# Tuning a helical minibinder against a nucleotidyltransferase family protein

The starting design is a 65-residue minibinder that lays two helices across a nucleotidyltransferase family protein from Propionibacteriaceae. The target sequence may represent just one domain of that protein.

Target: MDATLLADIDRRAAIEATSRSSVIRAALQAYLAGAPRGVLKISADSLRRIAEIGDRYGLASLEVFGSVAAGTATPASDVDLLYELRPGRRLGWEIEDLTAELAEVFGRPVDLVARTALHPRLKDAVLNQAQAIYAT

Starting binder: SDLRRFFSPRELGRFLMRVWKRANRIYFRAEASGFFSEEELEEIRRDLYNIFDDLIDFLEEAMNQ

This is the structural model for those sequences.
Amino acid sequence: MDATLLADIDRRAAIEATSRSSVIRAALQAYLAGAPRGVLKISADSLRRIAEIGDRYGLASLEVFGSVAAGTATPASDVDLLYELRPGRRLGWEIEDLTAELAEVFGRPVDLVARTALHPRLKDAVLNQAQAIYAT
Amino acid sequence: SDLRRFFSPRELGRFLMRVWKRANRIYFRAEASGFFSEEELEEIRRDLYNIFDDLIDFLEEAMNQ
């Protein structure tokens, strides 16, 4: 057995064990896994607007996560959105226009996070909580 | 450590998510600026990931002691 491969296996196993049993994992789960009560209610008109925006900007998916998805948002809370782009699509400065258009639909500030930008230690908790509002 | 007595698990989770969202915003602004090469952007992303890993490692140790 190659020593480099064995060290990689050991490192991955340690990361998994830490993530499963850690106080930090439990904290993330408590924040994100709250009662599944409160995805922001989204009207049919708003969903049509989101789909139009998603098509125009080349999104593959858009999901709600964070406090809105957990039902702990206040009226002042930002709406946390997880997005993925279609293959070959890149936004550049268009990310600001996309953010502003989505904020108009939601009537409040929006934070966009690329699905590929999720930190590995946050990924499981966020993806288990996220709820799709647009997909192709 | 008594960090758990200052914050509920929920409050700690909210703090961690807020920190990561801010780190992600830094990356987005760097990417959107057009000033950085792809290699430089990857270095920025790696640095932000490592900072967050260090924070989590520190908190894990403080809370398990």
């Amino acid at each position: 057995m190659d020593a480099t491969l064995l060290a990689d296996i050991d490192r991955r196993a340690a990361i998994e064990a830490t993530s499963r049993s850690s106080v930090i994992r439990a904290a993330l789960q408590a924040y994100l896994a709250g009662a599944p009560r409160g995805v922001l209610k989204i009207s049919a008109d708003s969903l049509r607007r989101i789909a139009e925006i998603g098509d125009r900007y080349g999104l593959a998916s858009l999901e709600v996560f964070g406090s809105v998805a957990a039902g702990t948002a206040t009226p002042a809370s930002d709406v946390d959105l997880l997005y993925e782009l279609r293959p070959g699509r890149r936004l550049g400065w268009e990310i600001e226009d996309l953010t502003a258009e989505l904020a108009e639909v939601f009537g409040r500030p929006v934070d966009l996070v690329a699905r590929t930008a999720l930190h590995p230690r946050l990924k499981d908790a966020v993806l288990n909580q996220a709820q799709a509002i647009y997909a192709t | 450590s008594d960090l758990r007595r200052f914050f509920s698990p929920r409050e700690l989770g909210r703090f961690l998510m807020r920190v990561w969202k801010r780190a992600n915003r830094i990356y987005f602004r760097a990417e959107a600026s057009g000033f950085f090469s792809e290699e430089e952007l990857e270095e920025i992303r790696r640095d932000l990931y490592n900072i967050f890993d260090d924070l989590i490692d520190f908190l894990e140790e403080a809370m398990n002691q």

Binder helix 1 runs along the target helix carrying Ile24, Ala27, Leu28 and Tyr31. Further along, the binder's Trp20 rests against target Leu118, His119 and Leu122, and its Lys21 pairs with target Asp80 and Asp111. Helix 2 covers the target's His119 to Leu122 stretch and ends beside target Val23.

All structures and outcomes here come from computer prediction, with nothing measured in an assay. Each trial mutates the incumbent, meaning the best design so far, and is judged against it.

## 1. R45W

Applied to the incumbent, R45W is predicted to be binding-neutral. The binder's Arg45, on helix 2, only grazes target Thr116, and the tryptophan only grazes the neighboring Ala117. A large aromatic side chain pays off when it has somewhere to bury itself, and this one appears to find no such place. The incumbent stays.

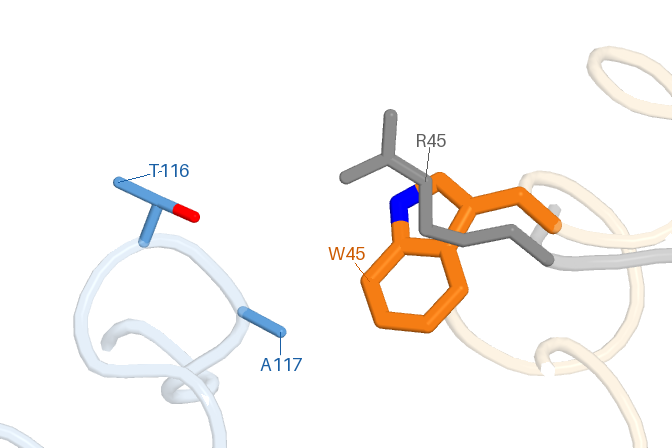
R45W beside target Thr116 and Ala117, with the old side chain gray, the new one orange and target residues blue, as in all the close-ups. The close-ups each come from a single predicted structure, whose polar contacts are dashed; only those that persist from model to model count as bonds in the text.

## 2. L16I/E38K/Y49M

Next to the incumbent, the L16I/E38K/Y49M variant is predicted to bind about equally well. On helix 1, Ile16 keeps the leucine's contact with target Ile24 and also reaches Leu28. On helix 2, Lys38 gives up the glutamate's salt bridge to target Arg90. Met49 still lies against target His119 and Pro120, but lacks the hydroxyl with which tyrosine bonded to the Ala117 backbone.

Either these changes matter little or their effects cancel. None is carried forward.

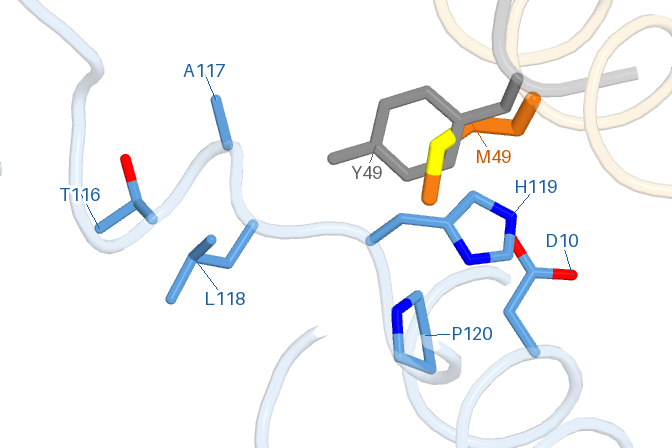
Y49M and the target stretch from Thr116 to Pro120.

## 3. M17I/R18K/F28E

If M17I/R18K/F28E is applied to the binder, predicted binding goes up. All three positions are on helix 1. Ile17 holds the methionine's hydrophobic contacts with target Leu28, Tyr31 and Leu122, though it no longer reaches Val126. Neither arginine nor lysine at position 18 has a lasting partner here. Phe28 had none either, while Glu28 brushes the target around Tyr83, Ile95 and Val113.

The contacts offer no clear explanation, and no single mutation can take the credit. The triple mutant becomes the incumbent.

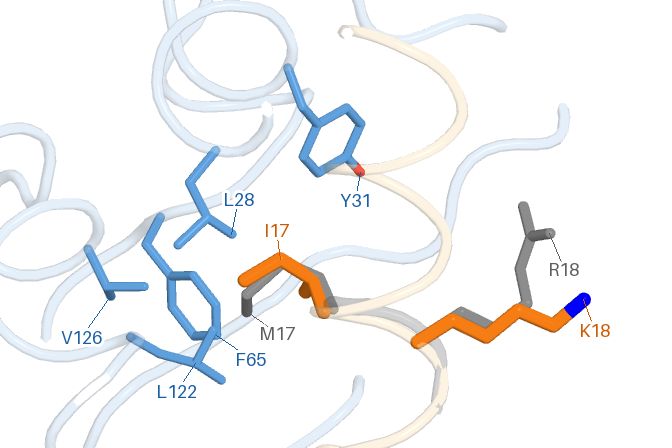
M17I and R18K with target Leu28, Tyr31, Phe65, Leu122 and Val126.

## 4. G13F/D53Q

Applied to the incumbent, G13F/D53Q is predicted to disfavor binding strongly. The variant cannot be placed reliably on the target, so only the old contacts can guide us. The binder's Gly13, on helix 1, lies just within reach of target Ala27, Leu28 and Tyr31, where a phenyl ring may not fit. Its Asp53, on helix 2, hydrogen-bonds to target His119 and forms a salt bridge with Arg121, which neutral glutamine cannot reproduce. Either mutation could be responsible, and both are dropped.

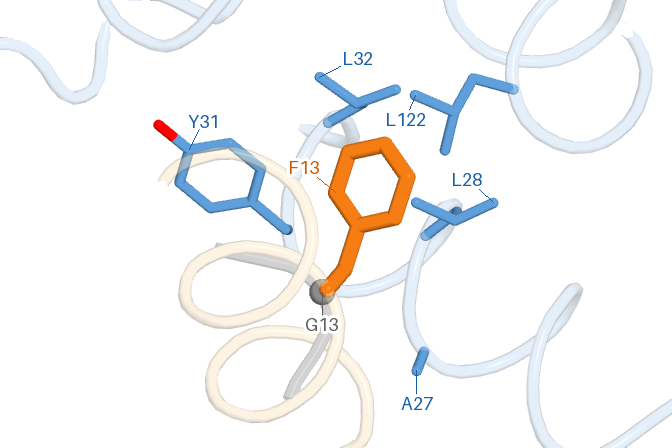
G13F, with the variant laid onto the earlier design's pose, near target Ala27, Leu28, Tyr31, Leu32 and Leu122.

## 5. E42K

Next to the incumbent, the E42K variant is expected to bind about as well. This helix 2 position makes no persistent contact with the target as either glutamate or lysine, which probably explains why reversing its charge matters so little. Elsewhere, the binder's Glu60 loses a contact with target Ser21. The incumbent is unchanged.

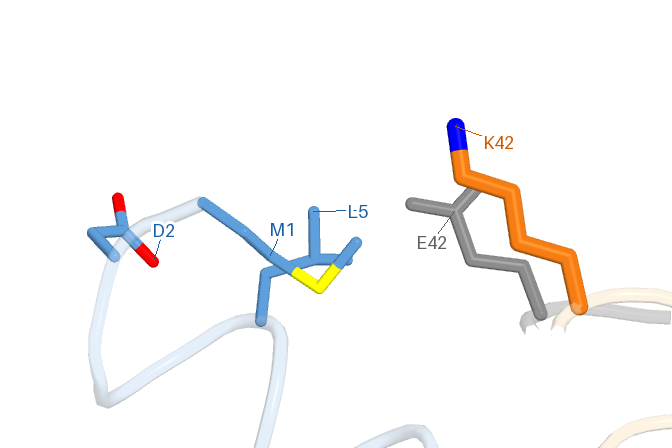
E42K shown with target Met1, Asp2 and Leu5.

## 6. K21P/A32K

If K21P/A32K is applied to the binder, predicted binding falls sharply, and no trustworthy bound structure emerges. Both mutations are on helix 1. Proline removes Lys21's salt bridges to target Asp80 and Asp111 and, lacking a backbone amide hydrogen, tends to bend or break a helix. Ala32 sits against target Gly92 and Trp93, where a long, charged lysine could be hard to accommodate. Both explanations are plausible, and the pair is discarded.

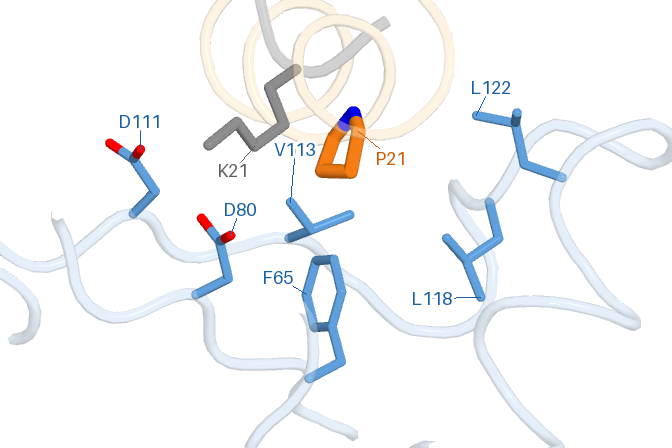
K21P, with the variant laid onto the earlier design's pose, near target Phe65, Asp80, Asp111 and Val113.

## 7. R45Y/D53S/I56L

Applied to the incumbent, R45Y/D53S/I56L is roughly binding-neutral in the prediction. All three are on helix 2. Arg45, which by now hydrogen-bonds to the backbone of target Thr116, gives way to a tyrosine that only skims Thr116 and Ala117. Ser53 keeps a hydrogen bond to target His119 but loses the Arg121 salt bridge. Leu56 touches target Ile24 and Arg121, just as isoleucine did. The binder's Tyr49 also loses a backbone hydrogen bond to His119.

The salt bridge at position 53 therefore seems dispensable in this combination, though another change may be compensating. The incumbent stays.

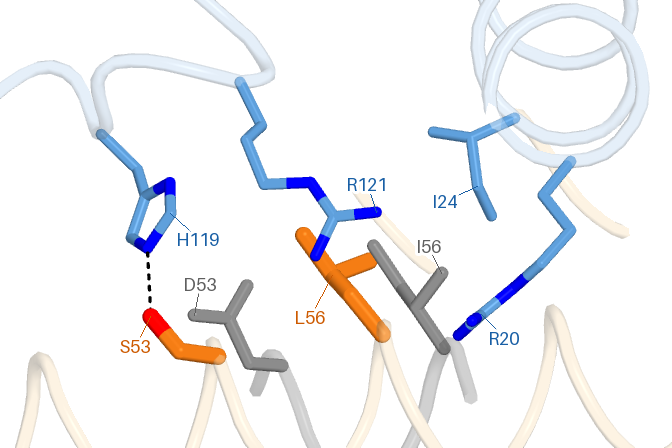
D53S and I56L with target Arg20, Ile24, His119 and Arg121.

## 8. I56L

Next to the incumbent, the I56L variant is predicted to bind better. Its partners are still target Ile24 and Arg121, so the contacts alone do not explain the gain. Leucine branches farther from the backbone and is generally more comfortable in a helix, so it may fit this spot better or steady helix 2.

Since I56L helps alone, R45Y and D53S together probably offset its benefit in trial 7. Leu56 joins the incumbent.

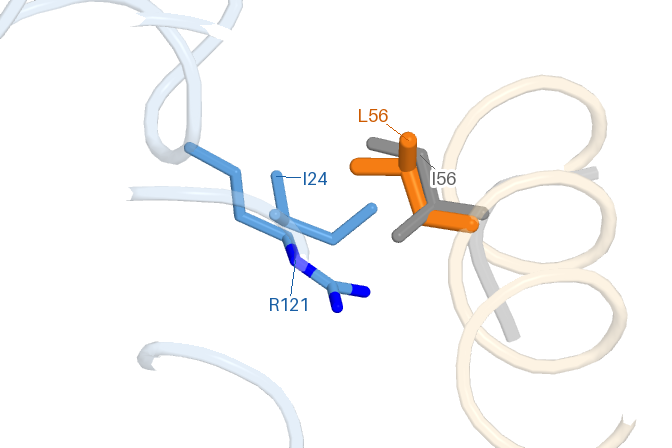
I56L with target Ile24 and Arg121.

## 9. K21I

If K21I is applied to the binder, computed binding goes up. Position 21 trades its salt bridges to target Asp80 and Asp111 for simple packing against Asp111. Those aspartates still have a partner, because the binder's Lys18, about a helical turn away, now pairs with both. Binder Arg29 also gains a salt bridge to target Glu96, while Leu16 loses contact with target Leu28 and Tyr49 loses its bond to the Ala117 backbone.

A reasonable inference is that isoleucine supplies a compact packing surface while Lys18 handles the charge. The lesson is to check whether a neighbor can take over before calling a salt bridge essential. Ile21 is carried forward.

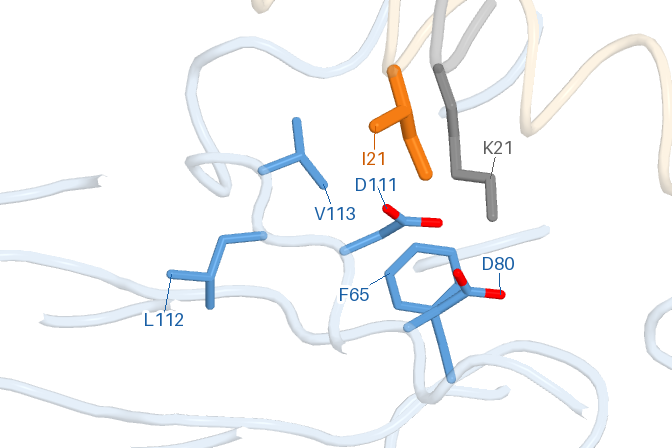
K21I with target Phe65, Asp80, Asp111, Leu112 and Val113.

## 10. P9A/I21A

Applied to the incumbent, P9A/I21A is predicted to disfavor binding. Position 9, early in helix 1, makes only glancing contact with target Ala27 and Ala30, and alanine adds a similarly light touch on Ala26. Ala21 still meets target Asp111, but with much less side chain.

The binder's Lys18 loses its bridge to Asp80, and its Ala32 loses a backbone hydrogen bond to target Trp93. New contacts, from binder Ile17 to target Phe65 and from binder Asn24 to target Tyr83 and Val113, do not make up the difference. Lost bulk at position 21 may be the cause, but P9A cannot be excluded. Neither is kept.

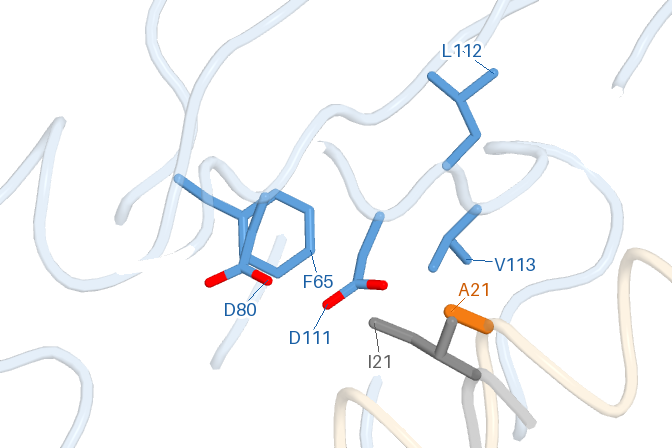
I21A with target Phe65, Asp80, Asp111, Leu112 and Val113.

## 11. I21D

Next to the incumbent, the I21D variant is predicted to bind far worse. The binder's Asp21 still touches target Asp111, but now puts a negative charge close to both that residue and Asp80. Repulsion is the likely cause, since this site accepts positive lysine and neutral isoleucine. Binder Tyr49 regains its bond to the target's Ala117 backbone, and binder Asn64 loses one to target Ser19. Ile21 stays.

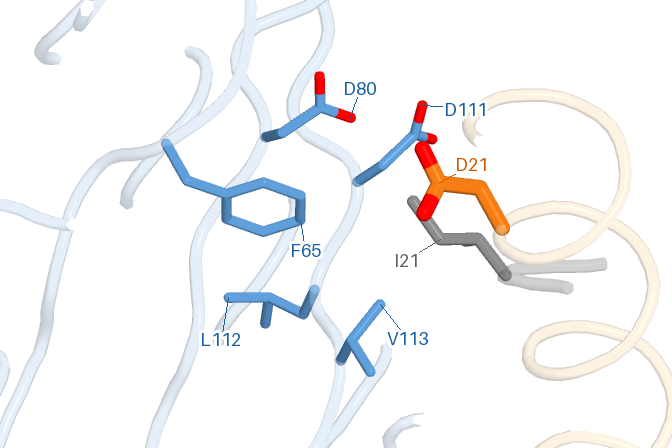
I21D with target Phe65, Asp80, Asp111, Leu112 and Val113.

## 12. D53M

If D53M is applied to the binder, predicted binding drops steeply. The binder's Asp53 hydrogen-bonds to target His119 and engages Arg121 through both a salt bridge and a backbone hydrogen bond. Methionine lies against the same residues with none of those polar interactions. Farther along helix 2, Glu60 loses contact with target Arg20, and Asn64 loses its bond to Ser19.

Serine was tolerated in trial 7, whereas the longer glutamine was part of a large loss in trial 4. Although both came with other mutations, the pattern suggests a need for a short side chain that can hydrogen-bond to His119. Asp53 is retained.

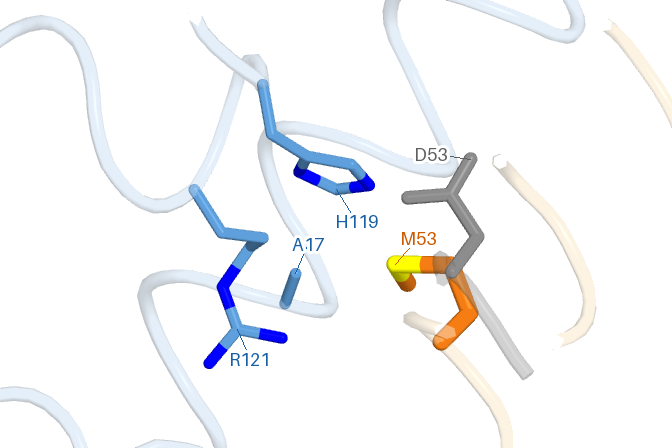
D53M with target Ala17, His119 and Arg121.

## 13. E31R

Applied to the incumbent, E31R is computed to be about binding-neutral. Glu31, on helix 1, formed a salt bridge with target Arg90 in the starting design, but in the incumbent it only brushes that residue. Arg31 has no consistent target contact. There seems to be little left to lose here, so even a charge reversal is tolerated. The incumbent stands.

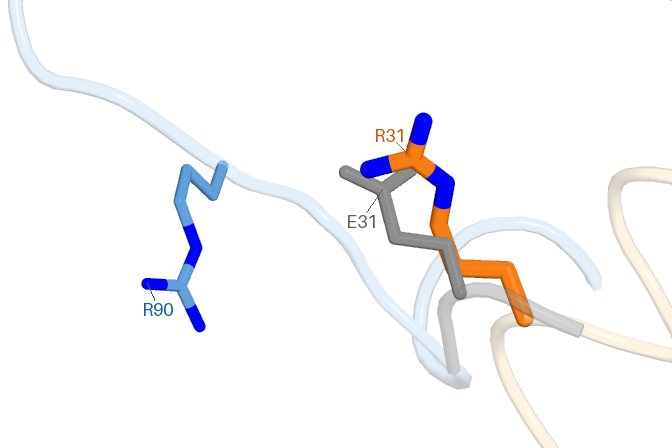
E31R shown with target Arg90.

## 14. W20Y

Next to the incumbent, the W20Y variant is expected to bind much worse. On paper the swap looks mild. Like tryptophan, Tyr20 hydrogen-bonds to the backbone of target Ala117 and lies against His119 and Leu122. It even adds contact with Leu118, and binder Tyr49 recovers its own bond to Ala117.

These contacts do not account for the loss. The larger indole may fill the site more completely or present its hydrogen-bond donor at a better angle. Trp20 stays.

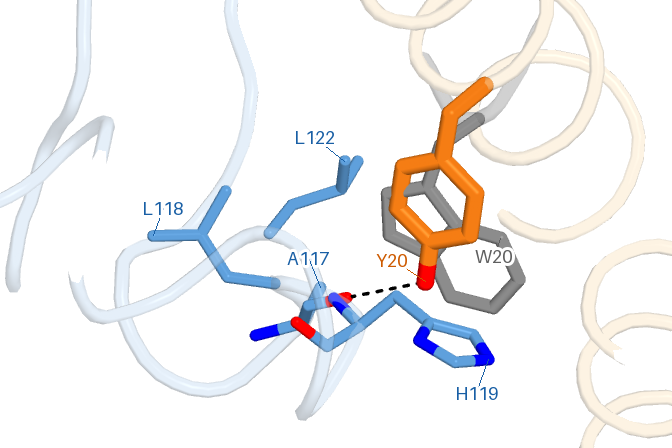
W20Y with target Ala117, Leu118, His119 and Leu122.

## 15. Y49E/N64S

If Y49E/N64S is applied to the binder, modelled binding goes up. Both positions are on helix 2. Glu49 gives up the tyrosine's contact with target Pro120 but stays against His119 and adds a backbone hydrogen bond to it. Ser64 loses the asparagine's bond to target Ser19 and only grazes Val23.

Nearby, binder Trp20 gains contact with target Leu118, and binder Arg45 settles against Ala117 and bonds to its backbone. Binder Glu60 loses its packing against target Arg20 and Ile24. Removing the tyrosine ring may let the binder sit more snugly on the His119 loop, but the two mutations cannot be separated. Both enter the incumbent.

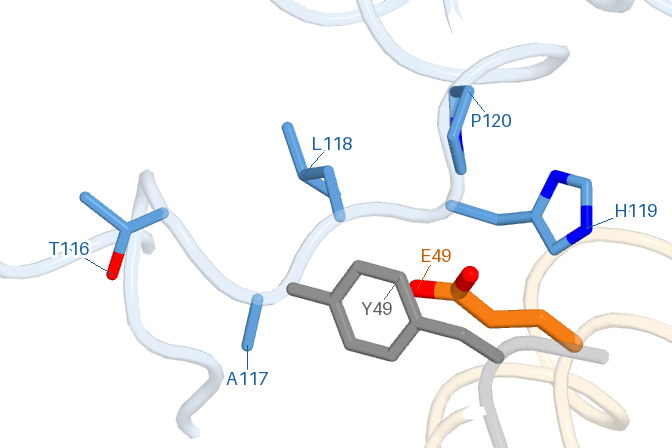
Y49E and the target stretch from Thr116 to Pro120.

## 16. R14V/I21R/E60Y

Applied to the incumbent, R14V/I21R/E60Y is predicted to disfavor binding strongly, leaving no dependable model of the complex. On helix 1, valine shortens the side chain with which Arg14 rests against target Tyr31. Arg21 suits the nearby target aspartates in charge, but might crowd the binder's Lys18.

On helix 2, Glu60 hydrogen-bonds to the backbone of target Ser22, Val23 and Ile24. A carboxylate is well suited to the exposed amide groups at the start of a helix, and tyrosine is a poor substitute. Any of the three could contribute, and none is kept.

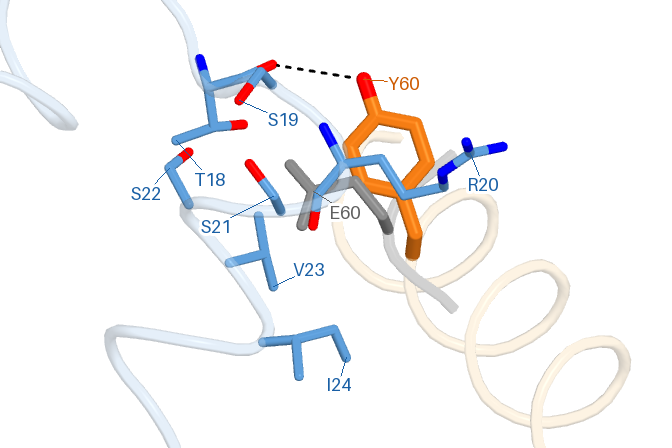
E60Y and the target stretch from Thr18 to Ile24.

## What this target wants from a binder

The best design overall carries M17I/R18K/K21I/F28E/Y49E/I56L/N64S. It is predicted to bind far better than the start, with a confidently modelled interface.

Final binder: SDLRRFFSPRELGRFLIKVWIRANRIYERAEASGFFSEEELEEIRRDLENIFDDLLDFLEEAMSQ

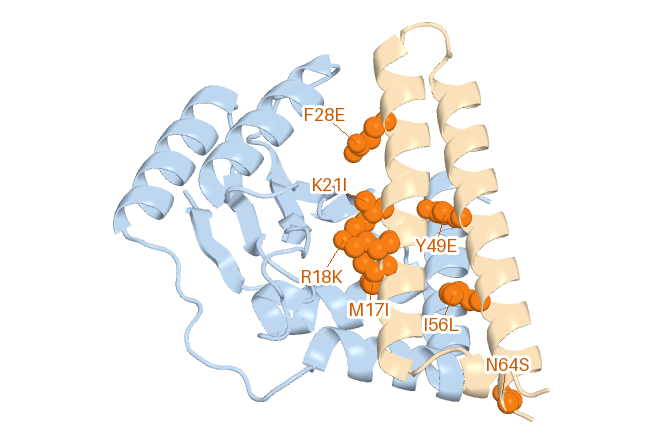
The whole final complex, with the target pale blue, the binder pale orange and side chains that differ from the start as orange spheres.

The predictions favor a hydrophobic core contact. The binder's Leu12, Leu16, Ile17, Phe52, Leu56 and Met63 cover a surface formed by target Val23, Ile24, Ala27, Leu28, Tyr31 and Leu122, with binder Arg10 and Arg14 flanking Tyr31. Single mutations support leucine over isoleucine at position 56 and, strongly, tryptophan over tyrosine at position 20.

Around that core, they favor well-placed polar groups. Binder Asp53 meets target His119 and Arg121, with Asp57 also pairing with Arg121. Binder Arg45 and Glu49 hold the Ala117 to His119 stretch, and Glu60 caps the target helix beginning at Ser22. Opposite target Asp80 and Asp111, the preferred arrangement is isoleucine at binder position 21, with Lys18 supplying the positive charge.

The clearest things to avoid are an acid at binder position 21, methionine at 53 and tyrosine at 20. Bulk at 13 or 32, proline or alanine at 21, and loss of Glu60 also look risky, though these were tested only in combination. Charge reversals at 31 and 42 and tryptophan at 45 make little predicted difference.